# Fitting a helical minibinder to a STAS domain

A protein surface that mixes oily and charged side chains poses a chemical problem. Covering apolar groups releases water and can favor association, but covering a polar group without giving it a partner is costly. How can a binder do the first and avoid the second?

The target is a STAS domain-containing protein: MERIPILRMGDFLLVTIQVDMHDRLAMTLQDDLTTRISKTGATGVLIDISALEIVDSFIGRMISNISAMSRVLDAQTVIVGMQPAVAITLVELGLTLPGVKTALDVEKGMQMLRVIGGGSVVPPESDGDDDRQEY

The starting minibinder has 92 residues: GDEEKKEQLISILEFLYAAIKKEKEKYGDYFENEGLEEKKEEFEELIDEILDRVEDKLEDLEDVDPEDLRDFVVDNFKAIVDEYEEKVAAIQ

A model of the two together, with the target as the first chain:
């Protein structure tokens, strides 16, 4: 069974989208990402599309679905490696990709995810007045 | 919401600017390493003009009504990106 590898990078997950994406592969990726976010508690998903010279509405919908699923699980999505022509094509197709950020490469994407997630860690210094949240 | 859509488009266009700038540096280094200084200067001048046009349109976007954002981006950036891609293809 063909699967897209999911790499763990600290608190984030990295996937690379290949040119031969089809329905079953995309569905499997969504299922695998859901499982990995749930099991690892990942706070961000980096989607590397640098291999894509052409995108269509299928790829756009796939990215949107991953972003929506990830947000339900409290994970932010960042697209990395988007080529200039691909960026304009996504706008032409009317794909705004709500809740998805973009970054030049993986390193910049991870930096962006750290800034977004920097306030999500609850410090253990909460006092006893609200002690139910500490248990 | 309309503000989220605008923020998304600004982010995509800022990414476009950064991507073109990074490629300018890559090809500039290539020309320098090959000793092709005249070609380097010609390329960098052309890409700087493209970057200026992208930056100008990014500034204009702040005043665009949310309902017009998609058309504004397509109408003003597609030709710029097509020209950029043509210049890069001519190198290779």
């Amino acid at each position: 069974m063909e699967r897209i590898p999911i790499l763990r990078m600290g608190d984030f997950l990295l996937v690379t989208i290949q040119v031969d994406m089809h329905d079953r592969l995309a569905m499997t990726l969504q299922d695998d990402l859901t499982t990995r976010i749930s099991k690892t508690g990942a706070t961000g998903v980096l989607i590397d599309i640098s291999a894509l010279e052409i995108v269509d509405s299928f790829i756009g919908r796939m990215i949107s679905n991953i972003s929506a699923m990830s947000r339900v699980l409290d994970a932010q999505t960042v697209i990395v490696g988007m080529q200039p022509a691909v960026a304009i094509t996504l706008v032409e197709l009317g794909l705004t990709l709500p809740g998805v950020k973009t970054a030049l490469d993986v390193e910049k994407g991870m930096q962006m995810l750290r800034v977004i997630g920097g306030g999500s860690v609850v410090p253990p210094e909460s006092d006893g007045d609200d002690d139910r949240q500490e248990y | 919401g309309d503000e989220e859509k605008k923020e998304q488009l600004i982010s995509i266009l800022e990414f476009l600017y950064a991507a073109i700038k990074k490629e300018k540096e890559k090809y500039g280094d290539y020309f320098e390493n090959e000793g092709l200084e005249e070609k380097k200067e010609e390329f960098e001048e052309l890409i700087d003009e493209i970057l200026d046009r992208v930056e100008d349109k990014l500034e204009d976007l702040e005043d665009v009504d949310p309902e017009d954002l998609r058309d504004f981006v397509v109408d003003n950036f597609k030709a710029i990106v097509d020209e950029y891609e043509e210049k890069v293809a001519a190198i290779q």

All structures here are computed, and every verdict on binding is a prediction from a modeled interface rather than a measurement. Each variant is built from and compared with the incumbent, the best design so far. Substitutions are always in the binder. At first, modeling cannot place the binder reliably on the target.

## The faces of helices 1 and 3

What happens with two tyrosines in helix 1, L16->Y and K22->Y? Predicted binding is weaker. One ring replaces a branched apolar chain and the other a positive charge, but neither design docks convincingly, so contacts offer no explanation.

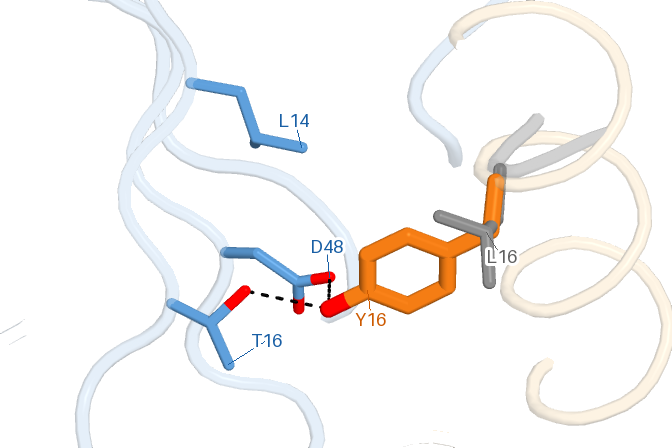
L16->Y near target L14, T16 and D48, with the old binder laid onto the new pose, the old side chain gray, the new one orange and target residues blue. Throughout, dashed lines are the polar contacts of just the one model drawn; the description keeps to bonds found in a majority of the models.

How about K22->W in helix 1 with E85->L in helix 3? Predicted binding is essentially unchanged, and the starting design stays. Both charged residues become hydrophobic. W22 rests against target L104 and L85 grazes target A85, but these contacts bring no overall advantage.

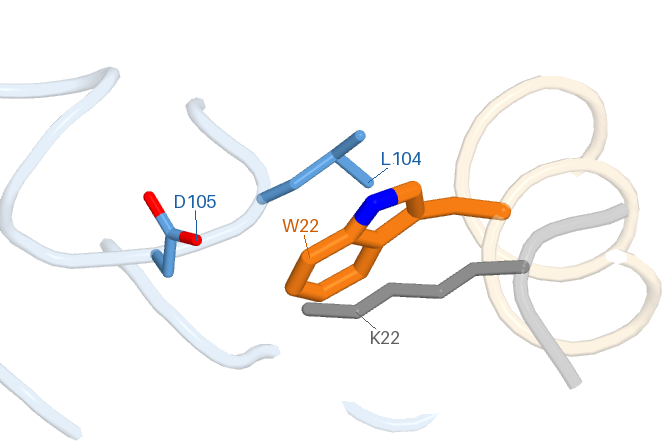
K22->W beside target L104 and D105.

Suppose helix 1 gains positive charge through E4->R and L16->K? This variant is predicted to bind more weakly. Its placement remains uncertain, so we cannot tell whether the charges or the lost leucine matter.

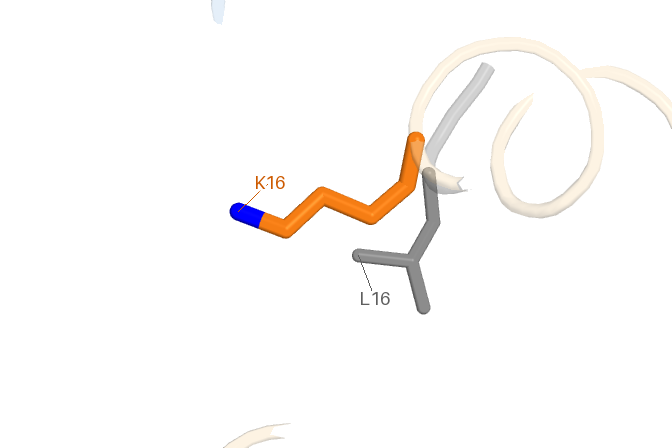
L16->K, with the old binder laid onto the new pose and no target residue close enough to draw.

And a negative charge alone, L16->E? It is predicted to diminish binding. Glutamate is costly to remove from water, which could matter here, though there is no dependable pose to check.

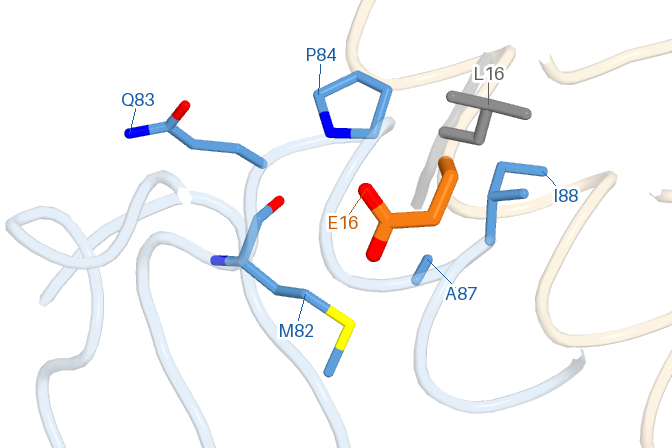
L16->E near target M82, Q83, P84, A87 and I88.

What do K78->L and E85->D do in helix 3? The pair is predicted to be damaging. One removes a positive charge and the other shortens an acidic side chain. With docking still unresolved, the cause is unknown.

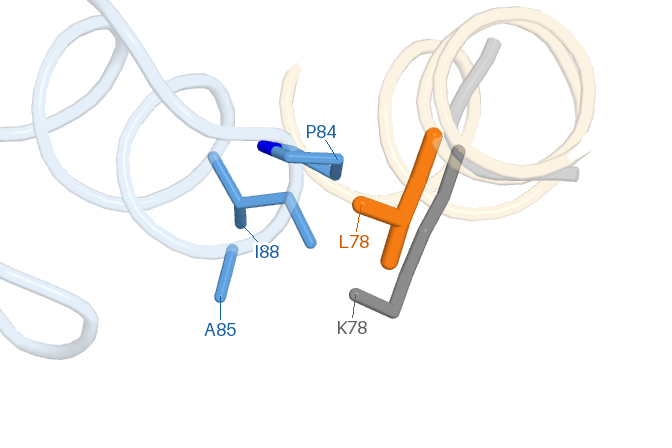
K78->L near target P84, A85 and I88, with the old binder laid onto the new pose.

## Positions 9, 12 and 16

What if helix 1 takes I12->L and L16->A? The variant is predicted to bind more tightly and becomes the incumbent. A defined pose emerges, with L12 against target M82 and V91, and A16 against target P84. Leucine branches farther from the backbone than isoleucine, while alanine may leave room for the proline ring. Either change, or both, could be responsible.

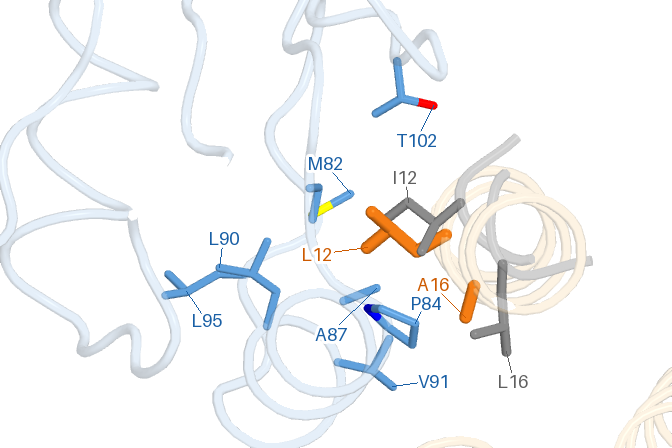
I12->L and L16->A facing target M82, P84, A87, L90 and V91.

Can moving one methyl group, as in L9->I, matter? Predicted binding is far stronger, and this substitution is carried forward too. Both isomers touch target V91. Elsewhere, binder L12 gains target T96 and binder K78 gains target I88, while binder K5 leaves T96 and binder R70 loses a hydrogen bond to the target's E92 backbone. The new shape may let both helices settle better, although the contacts hardly explain so large an effect.

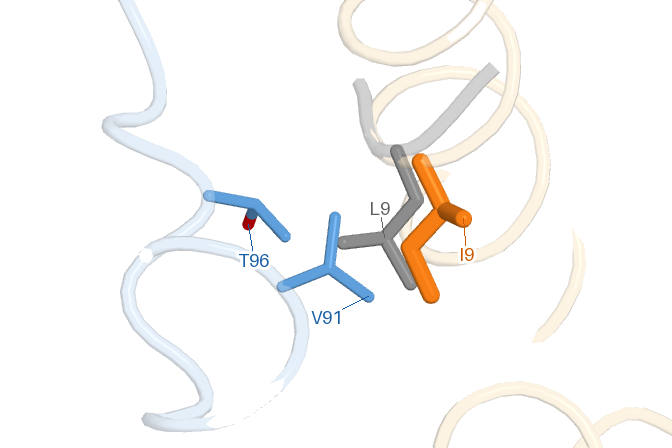
L9->I beside target V91 and T96.

## Around the target helix from P84 to E92

What follows from R70->D and V73->H in helix 3? Predicted binding is far weaker. In the incumbent, R70 lies against target E92, and V73 against target I88 and V91; the variant has no reliable placement. Aspartate could repel the glutamate, and histidine may be too bulky and polar for valine's place.

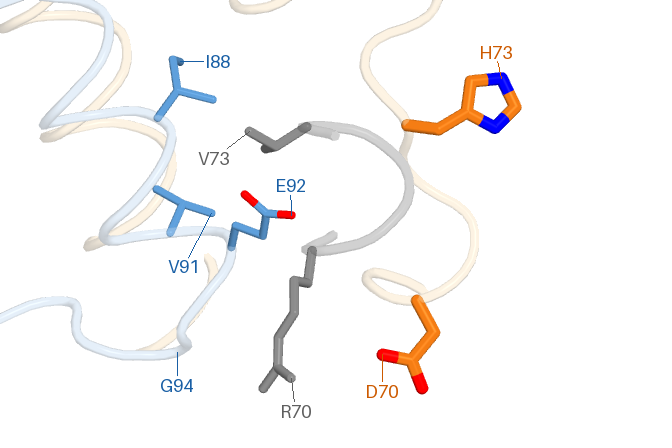
R70->D and V73->H near target I88, V91, E92 and G94, with the variant laid onto the earlier pose.

How does helix 1 respond to I9->K and F15->M? The variant is predicted to bind more weakly. K9 still touches target V91, and M15 keeps phenylalanine's target partners, M82, T102, A103 and L104. Binder Q8 moves its hydrogen bond from target T96 to the L97 backbone, and binder L12 loses T96. Flexible chains may reach the same neighbors while fitting them less snugly.

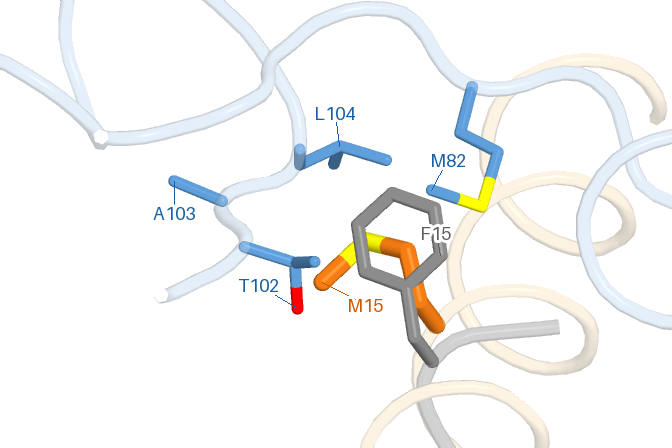
F15->M beside target M82, T102, A103 and L104.

What about an amide in helix 3, V81->Q? It is predicted to diminish binding. Glutamine meets the same target residues as valine, P84, A85 and I88, whose side chains cannot hydrogen bond with it. Binder L12 also loses target V91 and T96, and binder Q8 again switches partners. The longer, polar chain probably unsettles the fit, despite new contacts from binder Y17 and F77.

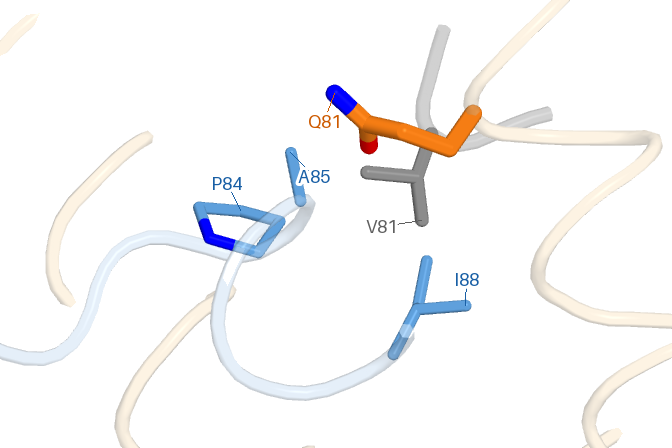
V81->Q facing target P84, A85 and I88.

Now consider L12->K in helix 1 with R70->Y in helix 3: what changes? This design is predicted to bind much more weakly. L12 had nestled among target M82, L90, V91 and T96. Lysine keeps V91 and hydrogen bonds to the T96 backbone, but gives up M82 and L90. Y70 still touches target E92, without arginine's complementary charge. Lost apolar burial is a likely cost, though both substitutions may contribute.

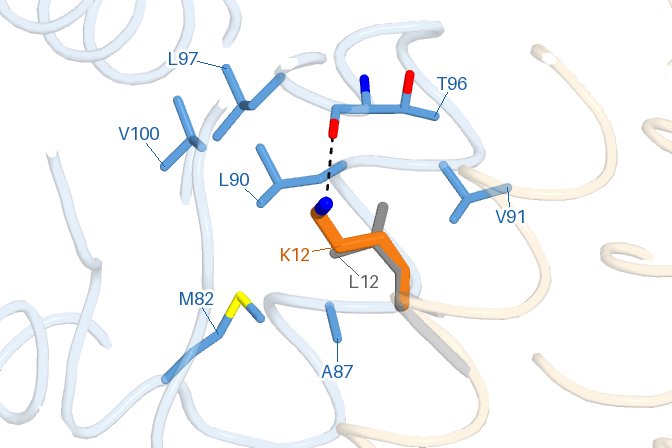
L12->K among target M82, L90, V91, T96 and L97.

Where do the neighboring substitutions L12->I and L13->R lead? Predicted binding is much weaker. Of leucine's target partners, I12 keeps only V91. L13 had brushed target I88, while R13 finds no lasting partner. The binder shifts, forming new backbone hydrogen bonds to target L97 and T102 but pulling I9 off target V91. Position 12 may need leucine's particular shape, although the arginine could also drive the shift.

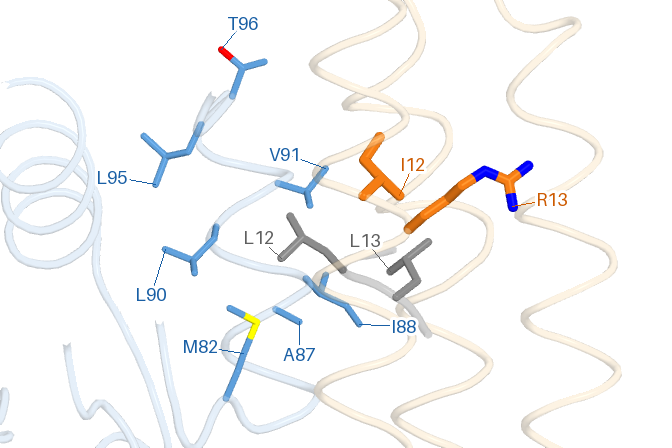
L12->I and L13->R near target M82, I88, L90, V91 and T96.

What if I9->L in helix 1 accompanies F77->M in helix 3? The pair is predicted to be damaging. L9 reaches target G94 and T96 as well as V91, but binder L12 loses T96, mirroring the earlier exchange at position 9. M77 gives up phenylalanine's faint contact with target I88. Touching more neighbors need not mean fitting better.

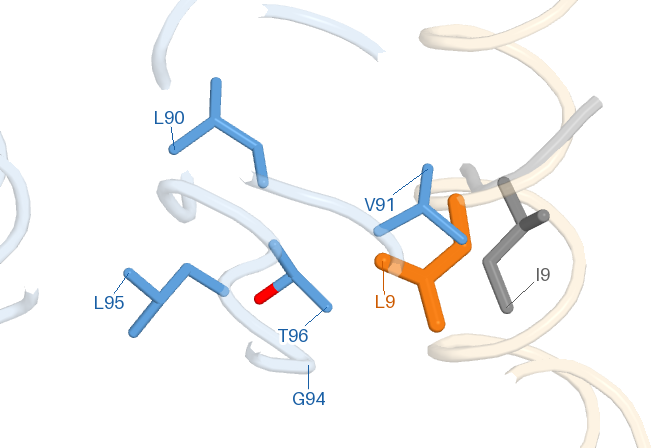
I9->L beside target L90, V91, G94, L95 and T96.

How does helix 3 fare with F77->H and V81->A? It yields a variant predicted to bind far more weakly, with no settled pose. Alanine may be too small to cover target P84, A85 and I88 as valine did. F77 only skims target I88, but it might support the binder's own fold in a way histidine cannot.

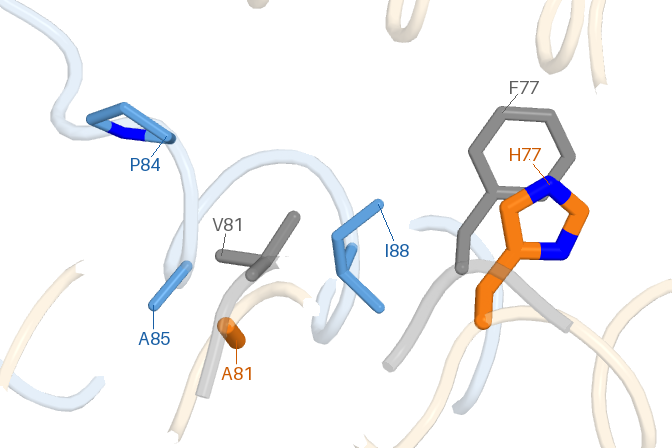
F77->H and V81->A near target P84, A85 and I88, with the variant laid onto the earlier pose.

What if bulk moves along helix 1, through L12->A and A16->W? Predicted binding falls sharply, and the pose becomes uncertain. Alanine probably leaves a gap where leucine met target M82, L90, V91 and T96, while tryptophan may crowd target P84. Their effects cannot be separated.

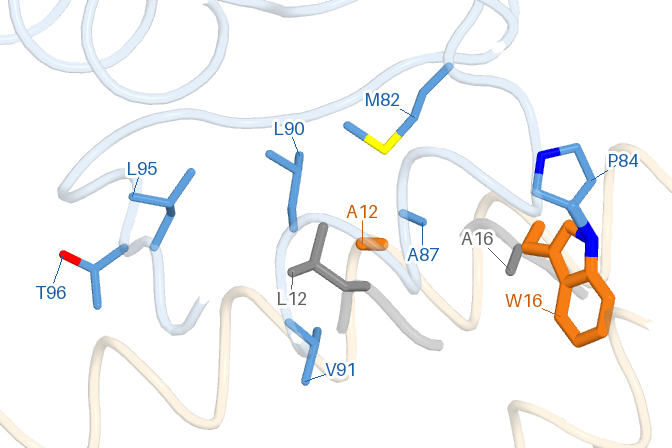
L12->A and A16->W near target M82, P84, L90, V91 and T96.

And one extra carbon in helix 3, V73->L? This is predicted to be severely damaging. Valine sat against target I88 and V91, whereas the leucine variant cannot be placed reliably. Both side chains are apolar, so size or branching is the likely issue, which also fits the earlier histidine result.

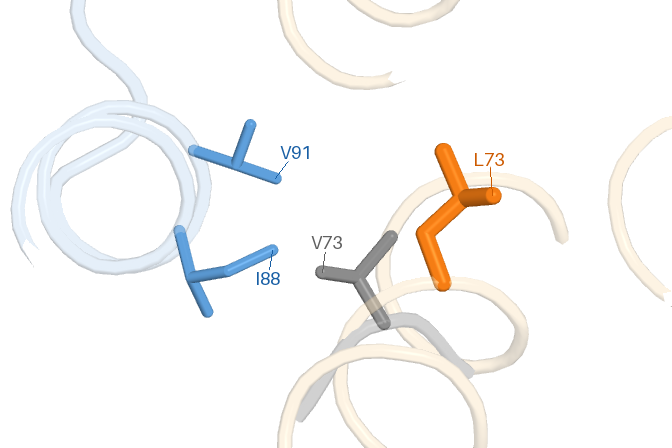
V73->L beside target I88 and V91.

## Positions 22 and 59

What comes of K22->Y in helix 1 with E59->D in helix 2? The pair is predicted to boost binding, and both are kept. K22 touched target L104 and formed a salt bridge with target D105. Y22 retains L104 and hydrogen bonds to D105, plausibly offering a broader apolar face while still satisfying the acid. Position 59 has no lasting target contact before or after, so tyrosine is the likelier contributor, though it is not tested alone. Its earlier appearance came with L16->Y, in a binder without a defined pose.

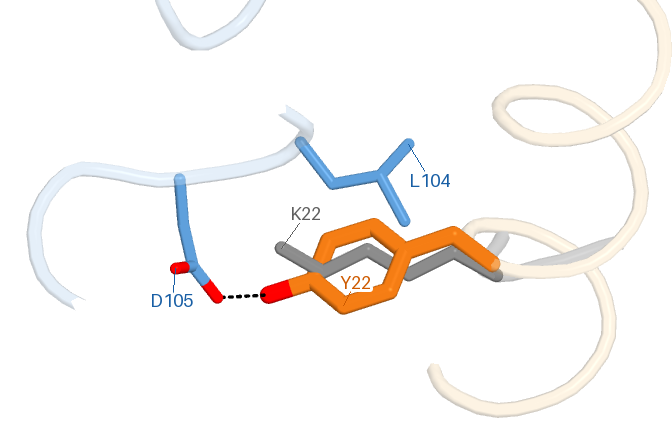
K22->Y beside target L104 and D105.

## The interface as a whole

The best design carries L9->I, I12->L, L16->A, K22->Y and E59->D. It has a confidently modeled interface and is predicted to bind far more tightly than the start.

Its sequence is: GDEEKKEQIISLLEFAYAAIKYEKEKYGDYFENEGLEEKKEEFEELIDEILDRVEDKLDDLEDVDPEDLRDFVVDNFKAIVDEYEEKVAAIQ

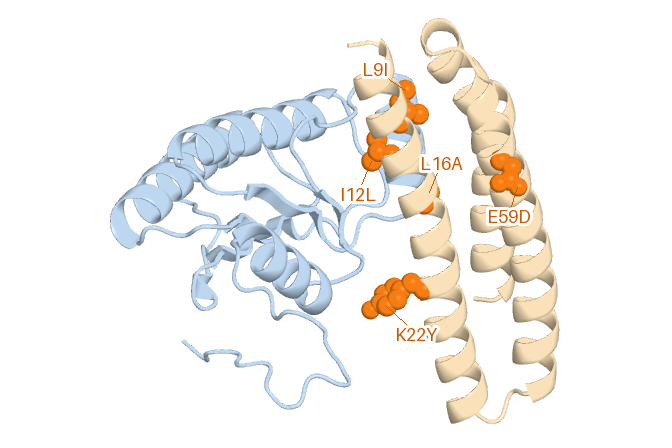
The final complex, with the target pale blue, the binder pale orange and side chains that differ from the start as orange spheres.

So what does this target want? The predictions favor closely fitted apolar side chains on binder helices 1 and 3. On helix 1, that means isoleucine at 9 against target V91, leucine at 12 among target M82, L90, V91 and T96, and phenylalanine at 15 over target M82 and T102 to L104. A small residue at 16 joins binder A19 and I20 around target P84. On helix 3, valines at 73 and 81 cover the target's apolar stretch of P84, A85, I88 and V91.

Polar groups appear to suit the rim, where they have partners: binder Q8 with target T96, binder Y22 with target D105, and binder R70 and K78 beside target E92.

The predictions discourage charge or bulk at 16, charge at 9 or 12, shrinking 12 or 81, and an acid at 70, though most of that evidence comes from paired substitutions. The clearest warnings, from single changes, are against enlarging 73 and making 81 polar. Even side chains of identical composition need not be interchangeable here.